Side-chain substitutions in a minibinder against YdaF

The target was YdaF, a putative ribosomal N-acetyltransferase, and the binding site was a patch of its surface where loops meet a strand and the ends of helices. Structures and outcomes alike were computed, so every statement about binding is a prediction with no measured affinity behind it.

Target sequence: MEPIELRTDRLVLRAITAADEAALVEACNDPEITHYLPLPVPYSLEDARNFIVRSAQEWADNSRYGFGFFLRDTGELVGTCSLKSITPGVVEVGYWSASQYRRKGLTTEAIRRLCQWGFDELAAHRIEWWAVVGNDGSRAVAEAVGFEMEGLLHQRAYRREEPADWWVGGLLSRPE

Starting binder, 76 residues: SRTEEEIRALIAKMVKVMLAKYREFLLNPEKAEMLKEIGYTLEMHFDLLRWWAKRKGLTKEQQERAVKLLKEKIAQ

Predicted complex (target, then binder):
């Protein structure tokens, strides 16, 4: 499908474009982000360009629906989020925000809107959340959105060349 | 309440999404193998459309209209 735009009280969710490359490079070099995410270190301008190209391909083949979320008032990039297709009726949420925008409810606001879009427009009956154990910021967002914590998988994940434990949560499409 | 034009447009939009999922998952050899392992069939793909249409407030008749249109698009 073609990329779409989503709106909240404080945010615009849209595809990241070439105009956003510098902001993406700055945000993706934050150690707090690279600690839990499999991003190149250091994150280069070429990495940002490759991400943008890959994101457009993923939209086109419906494998992942990637967004940046931006402040409506300033146009500043707050973070990125996506829904990844797992099965025809199941998607997986992923997100991160820049450290200066955390603890303001912005990520929760973005993810709540994104999940609603997945339920409304993607035939999703379940959205999954996975995080490496210890990523308490990601867990706090998932819980605030309403994800149920469904389990802990020992040493099923990897964090920077070592085994790590995984949290799994689920959000269901609510009936009427 | 929705007009017939609004219902037809909603069905067309929903079928477009379900057809894209059919191509991404059921026609993709690697993903189709994963779907077989979990027991997801073509009939379950039609049931997912029925379930989604029901949640959009479509009647049982309108659900079957959507499934019929999806079957026609798949056959093309």
């Amino acid at each position: 499908m073609e990329p779409i735009e989503l709106r909240t009280d404080r945010l615009v969710l849209r595809a990241i474009t070439a105009a956003d490359e510098a902001a993406l490079v700055e945000a993706c070099n934050d150690p707090e982000i690279t600690h839990y995410l499999p991003l190149p270190v250091p994150y280069s301008l070429e990495d940002a360009r490759n991400f943008i190209v890959r994101s457009a391909q993923e939209w086109a083949d419906n494998s992942r629906y990637g967004f940046g979320f931006f402040l409506r008032d300033t146009g500043e990039l707050v973070g990125t989020c996506s829904l990844k297709s797992i099965t025809p009726g199941v998607v997986e949420v992923g997100y991160w925000s820049a450290s200066q925008y955390r603890r303001k409810g912005l990520t929760t606001e973005a993810i709540r809107r994104l999940c609603q879009w997945g339920f409304d427009e993607l035939a999703a009956h379940r959205i999954e959340w996975w995080a490496v154990v210890g990523n308490d910021g990601s867990r706090a967002v998932a819980e605030a959105v309403g994800f149920e914590m469904e389990g802990l998988l020992h040493q099923r994940a990897y964090r920077r060349e070592e085994p790590a434990d995984w949290w799994v949560g689920g959000l269901l499409s609510r009936p009427e | 309440s929705r007009t017939e034009e609004e219902i037809r447009a909603l069905i067309a939009k929903m079928v477009k999404v379900m057809l894209a999922k059919y191509r991404e998952f059921l026609l993709n050899p690697e993903k189709a193998e994963m779907l077989k392992e979990i027991g997801y069939t073509l009939e379950m793909h039609f049931d997912l459309l029925r379930w989604w249409a029901k949640r959009k407030g479509l009647t049982k008749e309108q659900q079957e209209r959507a499934v019929k249109l999806l079957k026609e698009k798949i056959a093309q």

The site included a strand and loop from Ser85 to Gly89, a helix end and loop from Phe119 to His125, a polar stretch from Asp61 to Ser63, and Ser173. The binder approached it with three helices. Each mutant was made from the best design so far and compared with it. Substitutions always refer to the binder.

The first mutant combined A20T and L35V. Ala20, in helix 1, grazed the target's Asn62, while Leu35, in helix 2, rested on the target's Pro88. The pair came out far behind in the prediction, and no reliable binding arrangement emerged. Both new residues branch close to the backbone, which helices tolerate poorly, but their effects could not be separated.

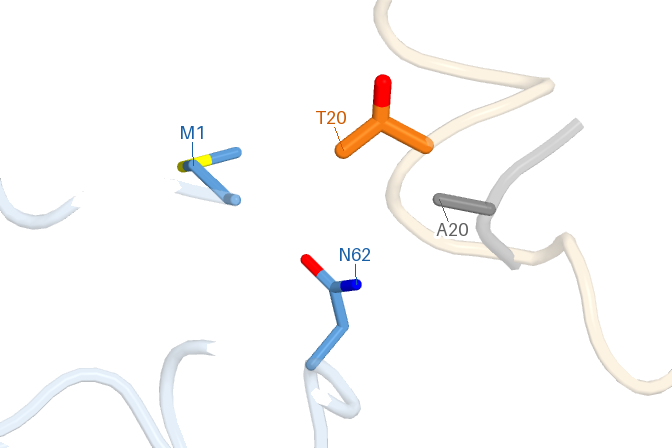
The A20T substitution with target Met1 and Asn62, showing the old side chain in gray, the new one in orange and target residues in blue. These views use one predicted model apiece and draw its polar contacts as dashes; the text goes by what most predictions agree on, which may be fewer bonds.

L35N changed the leucine against the target's Pro88 on its own. The calculation strongly disfavored it and again could not place the binder with confidence. A proline ring offers a nonpolar surface and no hydrogen-bond donor, so a short, polar amide was probably a poor substitute for leucine.

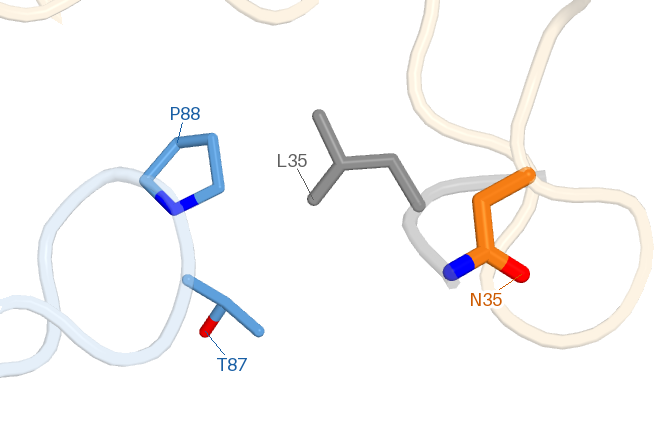
The L35N substitution with target Thr87 and Pro88.

L26E put an acid in place of a helix 1 leucine that only brushed the target's Pro88. The prediction was essentially unchanged, and the substitution was not kept. Glu26 had no lasting contact with the target, and the binder's Val17 and Leu35 lost their packing on Leu122 and Pro88, respectively. Position 26 seemed peripheral enough to accept a charge.

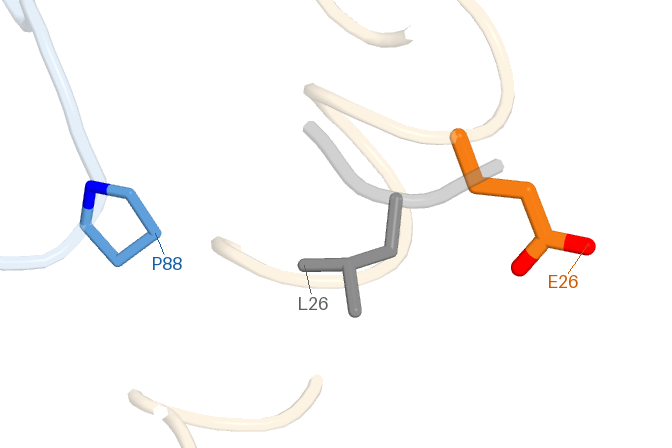
The L26E substitution with target Pro88.

L48A shortened a helix 3 leucine that lay against the target's Pro88, Gly89 and Ala123. This mutant fell far behind in the prediction. Alanine no longer held contact with the target, although the binder's Arg55 gained a hydrogen bond to the backbone of Phe119. Leucine probably filled the space between the two target loops, which a methyl group could not span.

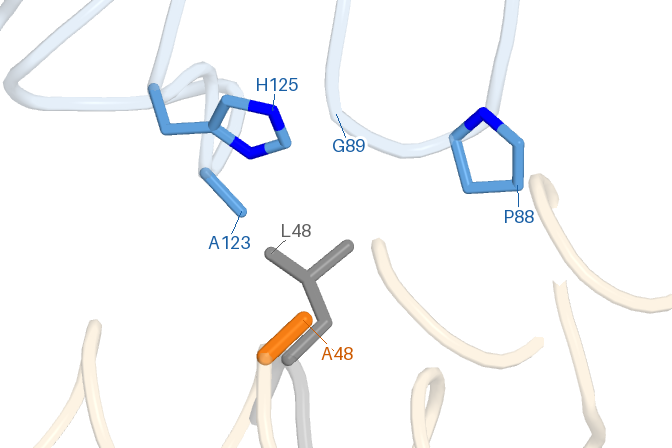
The L48A substitution with target Pro88, Gly89, Ala123 and His125.

In V17S, serine replaced the helix 1 valine that packed against the target's Leu122. The calculation disfavored the change. Ser17 made only a glancing contact with Glu121, suggesting that a useful nonpolar surface beside Leu122 had been lost.

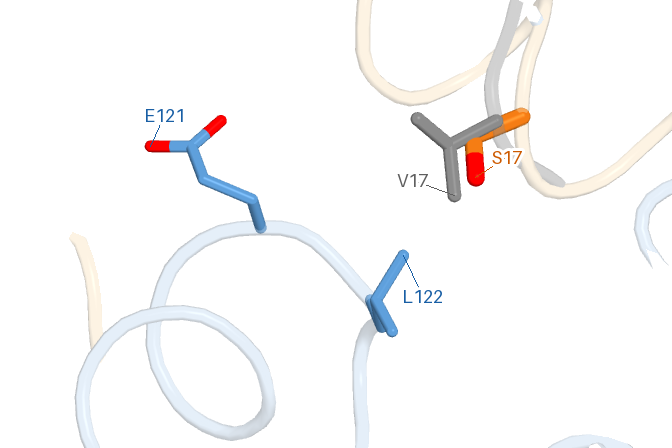
The V17S substitution with target Glu121 and Leu122.

F25G removed a helix 1 ring that lay across the target's Ser85, Ile86, Thr87 and Pro88. The mutant came out about level in the prediction and was not retained. Gly25 made no stable contact and the binder's Leu35 left Pro88, but other binder residues moved in: Glu24 packed on Ser63 and no longer sat close to the like-charged Asp61, Lys31 hydrogen-bonded to the Ser85 backbone, and Met34 met Thr87. These gains may have offset the missing ring.

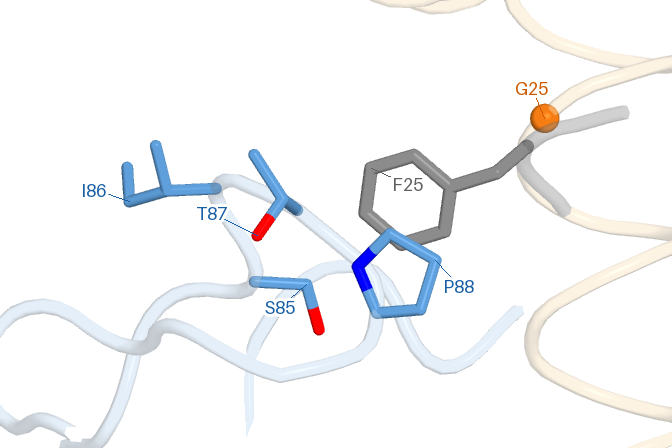
The F25G substitution with target Ser85, Ile86, Thr87 and Pro88.

H45F exchanged one ring for another in helix 3, where His45 packed against the target's Pro88. It came out ahead in the prediction and became the best design so far. Phe45 kept the same partner, while the binder's Lys21 lost its packing on Leu122. The contacts alone did not explain the gain, but a wholly nonpolar ring of similar size may have suited the proline better than histidine did.

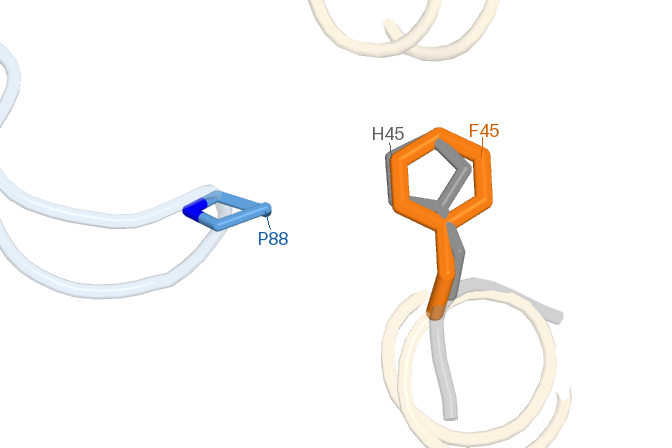
The H45F substitution with target Pro88.

K21W, made with Phe45 in place, replaced a helix 1 lysine that hydrogen-bonded to the backbone of the target's Pro88 and Leu122 and also leaned on Pro88. The calculation preferred the lysine. Trp21 packed against Ser85, Thr87, Pro88 and Val91, but kept only the Leu122 hydrogen bond. Elsewhere on the binder, Ala20 settled against Asn62 and Trp52 lost both its packing and its hydrogen bond with Asp120. The broader packing apparently did not make up for an amino group that bridged two loops.

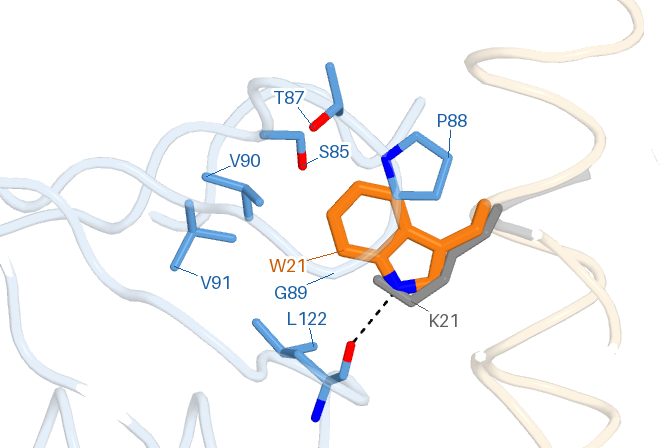
The K21W substitution with target Ser85, Thr87, Pro88, Gly89, Val90, Val91 and Leu122.

K21Q placed a neutral amide at the same position between the target's Pro88 and Leu122. It too finished behind in the prediction. Gln21 bonded to the Leu122 backbone but lost Pro88, while the binder's Ala20 gained packing on Asn62 and Trp52 lost it on Asp120. Lysine's reach and positive charge were probably better suited to engaging two backbone carbonyls at once.

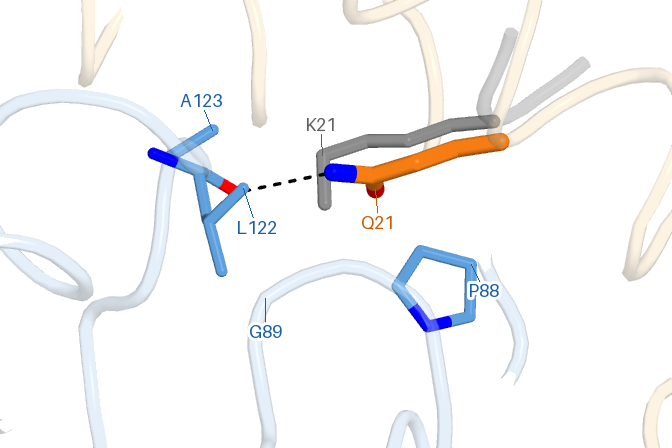
The K21Q substitution with target Pro88, Gly89, Leu122 and Ala123.

F25I and F45Y were introduced together, altering the ring that covered the target's Ser85 to Pro88 and the ring on Pro88 in helix 3. The calculation disfavored this mutant by a wide margin. Ile25 and Tyr45 each touched only Pro88, and the binder's Lys21 lost its hydrogen bond to Leu122. Since glycine had been tolerated at position 25, reduced strand coverage was an insufficient explanation. The branched isoleucine or the added hydroxyl may have fitted badly, but neither was tested alone.

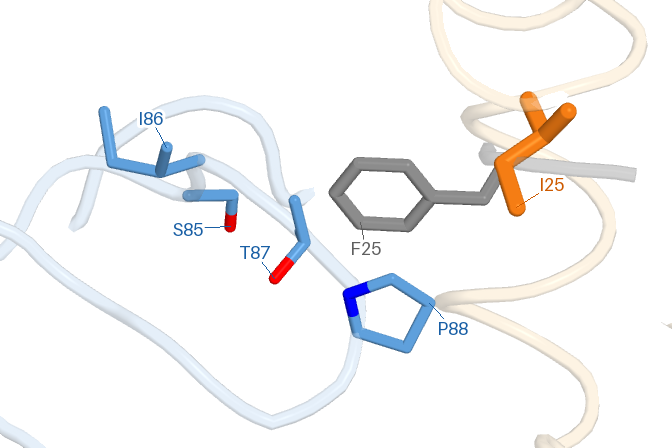
The F25I substitution with target Ser85, Ile86, Thr87 and Pro88.

The next mutant carried F45W and L48F in helix 3. Both original residues touched the target's Pro88, and Leu48 also reached Gly89 and Ala123. It came out far behind in the prediction, with no dependable placement on the target. Enlarging two neighbors at once may have overcrowded the space around the proline, though either could have been responsible.

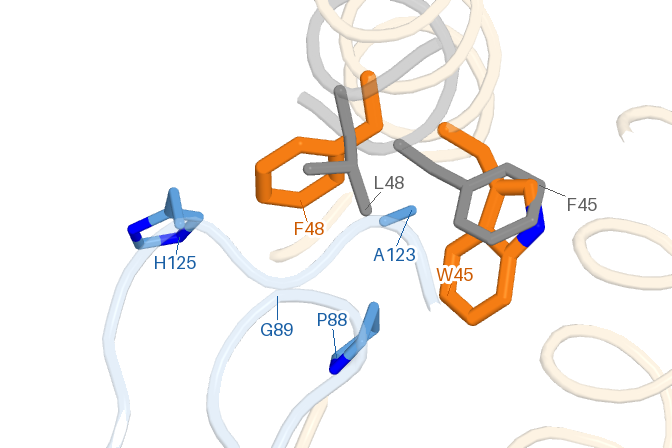
The L48F and F45W substitutions with target Pro88, Gly89, Ala123 and His125.

L35W enlarged the helix 2 leucine, which in the best design so far contacted the target's Thr87 and Pro88. The calculation went heavily against it. Trp35 lay on Ile86 and Thr87 rather than Pro88, and the binder's Leu48 lost contact with Ala123. Taken with the asparagine result, this suggested that position 35 needed leucine's size and shape as well as its nonpolar character.

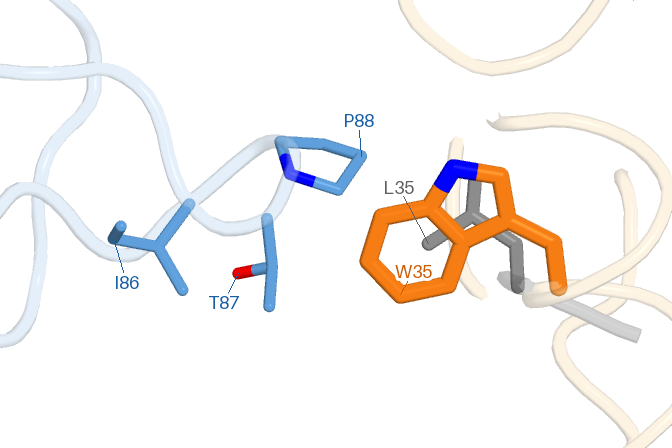
The L35W substitution with target Ile86, Thr87 and Pro88.

K31Y replaced a helix 2 lysine that just reached the target's Ser63. The mutant was disfavored by the calculation. Tyr31 touched Ser63 no more firmly, and the binder's Arg55 gained a salt bridge with Glu176. These contacts did not account for the setback.

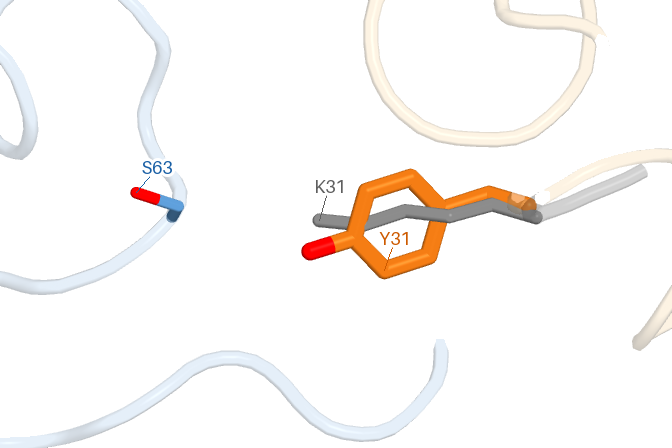
The K31Y substitution with target Ser63.

V17Q lengthened the helix 1 valine, by then only in light contact with the target's Glu121 and Leu122. The prediction placed it behind. Gln17 skimmed Met1, Asn62, Tyr65, Glu121 and Leu122 without packing firmly on any. As with serine, a polar group seemed less suitable here than a compact nonpolar one.

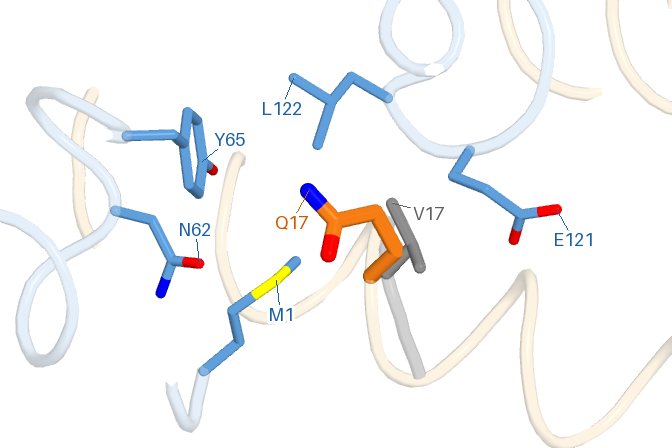
The V17Q substitution with target Met1, Asn62, Tyr65, Glu121 and Leu122.

L48N and W51I altered adjacent turns of helix 3. Leu48 had packed on the target's Pro88, Gly89 and Ala123, and Trp51 on Ala123, Ala124, His125 and Ser173. Together they came out behind in the prediction. Asn48 only brushed Pro88, Gly89 and His125, Ile51 held no contact, and the binder's Arg55 gained a hydrogen bond to the Ala124 backbone. Weaker packing at position 48 would agree with the alanine result, but the contribution of each substitution was unresolved.

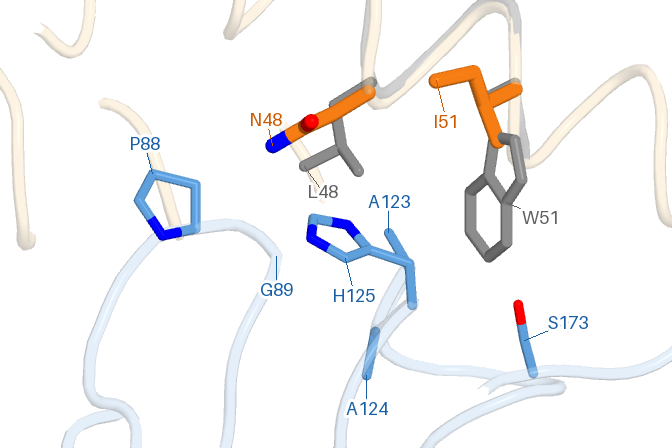
The L48N and W51I substitutions with target Pro88, Gly89, Ala123, Ala124, His125 and Ser173.

E24T replaced a helix 1 glutamate that lay against the target's Asn62 and Ser63. The calculation favored it, and it joined Phe45 in the best design so far. Thr24 hydrogen-bonded to the backbone of Asp61, while the binder's Trp52 lost its packing on Asp120. Glu24 had been close to Asp61 in the starting design, so removing its negative charge may have helped alongside the new bond.

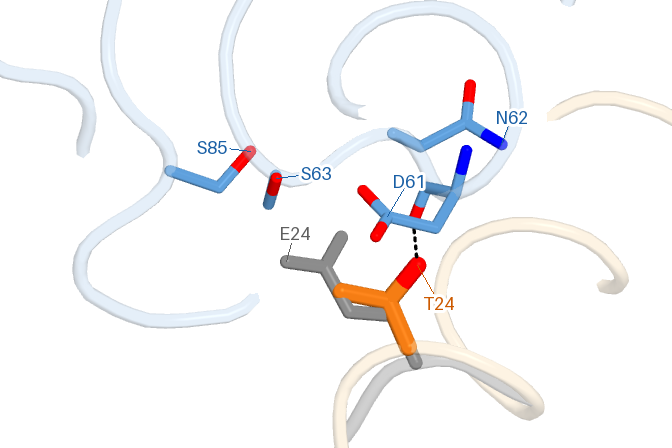
The E24T substitution with target Asp61, Asn62, Ser63 and Ser85.

T24Y and W51R then replaced that threonine, bonded to the target's Asp61, and the helix 3 tryptophan lying on Ala124, His125 and Ser173. This mutant moved ahead in the prediction, and both substitutions were carried forward. Tyr24 packed against Ser63 and Ser85, whereas Arg51 had no persistent target contact. The binder's Ala20 and Trp52 gained packing on Asn62 and Asp120, respectively, and Arg55 exchanged a backbone hydrogen bond with Arg174 for one with Phe119. Tyrosine may have added packing while keeping position 24 neutral, but neither substitution could be credited separately.

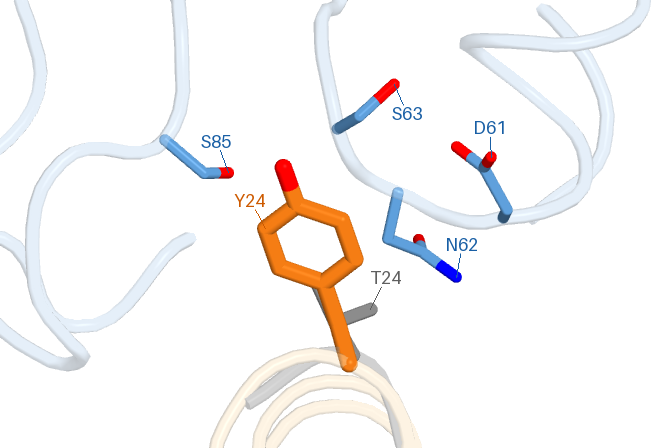
The T24Y substitution with target Asp61, Asn62, Ser63 and Ser85.

K21G removed the lysine side chain that still linked the backbone of the target's Pro88 and Leu122. The result was behind in the prediction. Gly21 had no sustained contact with the target. As with tryptophan and glutamine, the lost bridge between the loops was a likely cause, and glycine may also have loosened the helix.

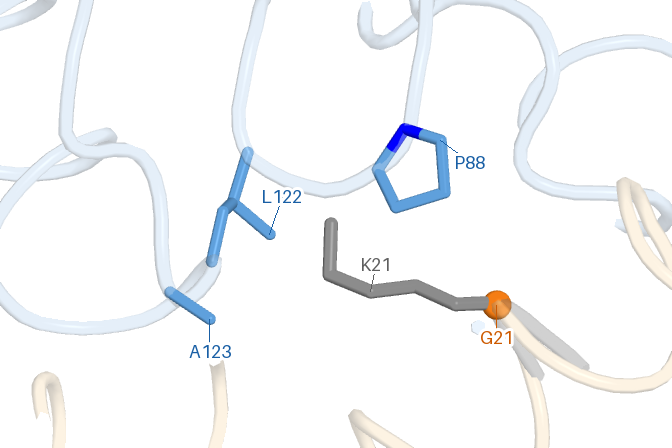
The K21G substitution with target Pro88, Leu122 and Ala123.

The best design overall was the mutant from the T24Y and W51R step, which differed from the start by E24Y, H45F and W51R. It came out far ahead of the starting binder in the prediction, and its interface was modelled with confidence.

Final binder sequence: SRTEEEIRALIAKMVKVMLAKYRYFLLNPEKAEMLKEIGYTLEMFFDLLRRWAKRKGLTKEQQERAVKLLKEKIAQ

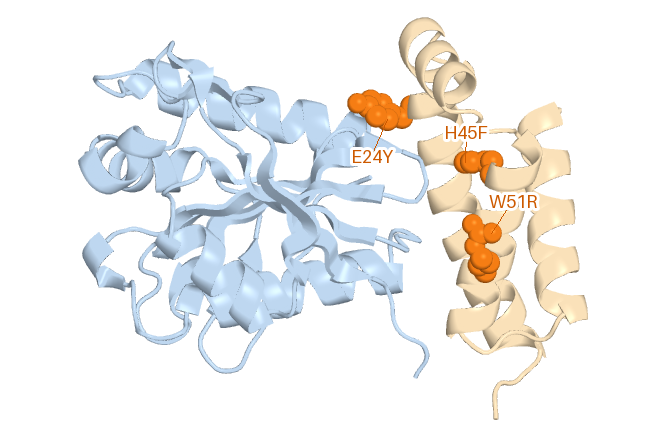
The final complex, with the target in pale blue, the binder in pale orange and the side chains that differ from the start as orange spheres.

The predictions favored a binder that enclosed the target's Pro88 in closely fitted, largely nonpolar side chains, with leucine at positions 35 and 48 and phenylalanine at 45. They also favored lysine at 21 to bridge the backbone of Pro88 and Leu122, a compact nonpolar residue at 17 beside Leu122, and a neutral residue at 24 near Asp61 and Ser63. On the binder, Tyr40 added packing on Pro88, Lys13 and Lys56 formed salt bridges with the target's Glu121, and Trp52, Arg55 and Lys56 hydrogen-bonded to its backbone around Asp120, although none of these positions was varied. The binder's Phe25 and Trp51 made broad contacts, yet each could be lost in at least one mutant without a predicted penalty. The calculations argued against shrinking Leu48, making position 17 or 35 polar, adding bulk around Pro88, replacing Lys21, or leaving an acid at position 24.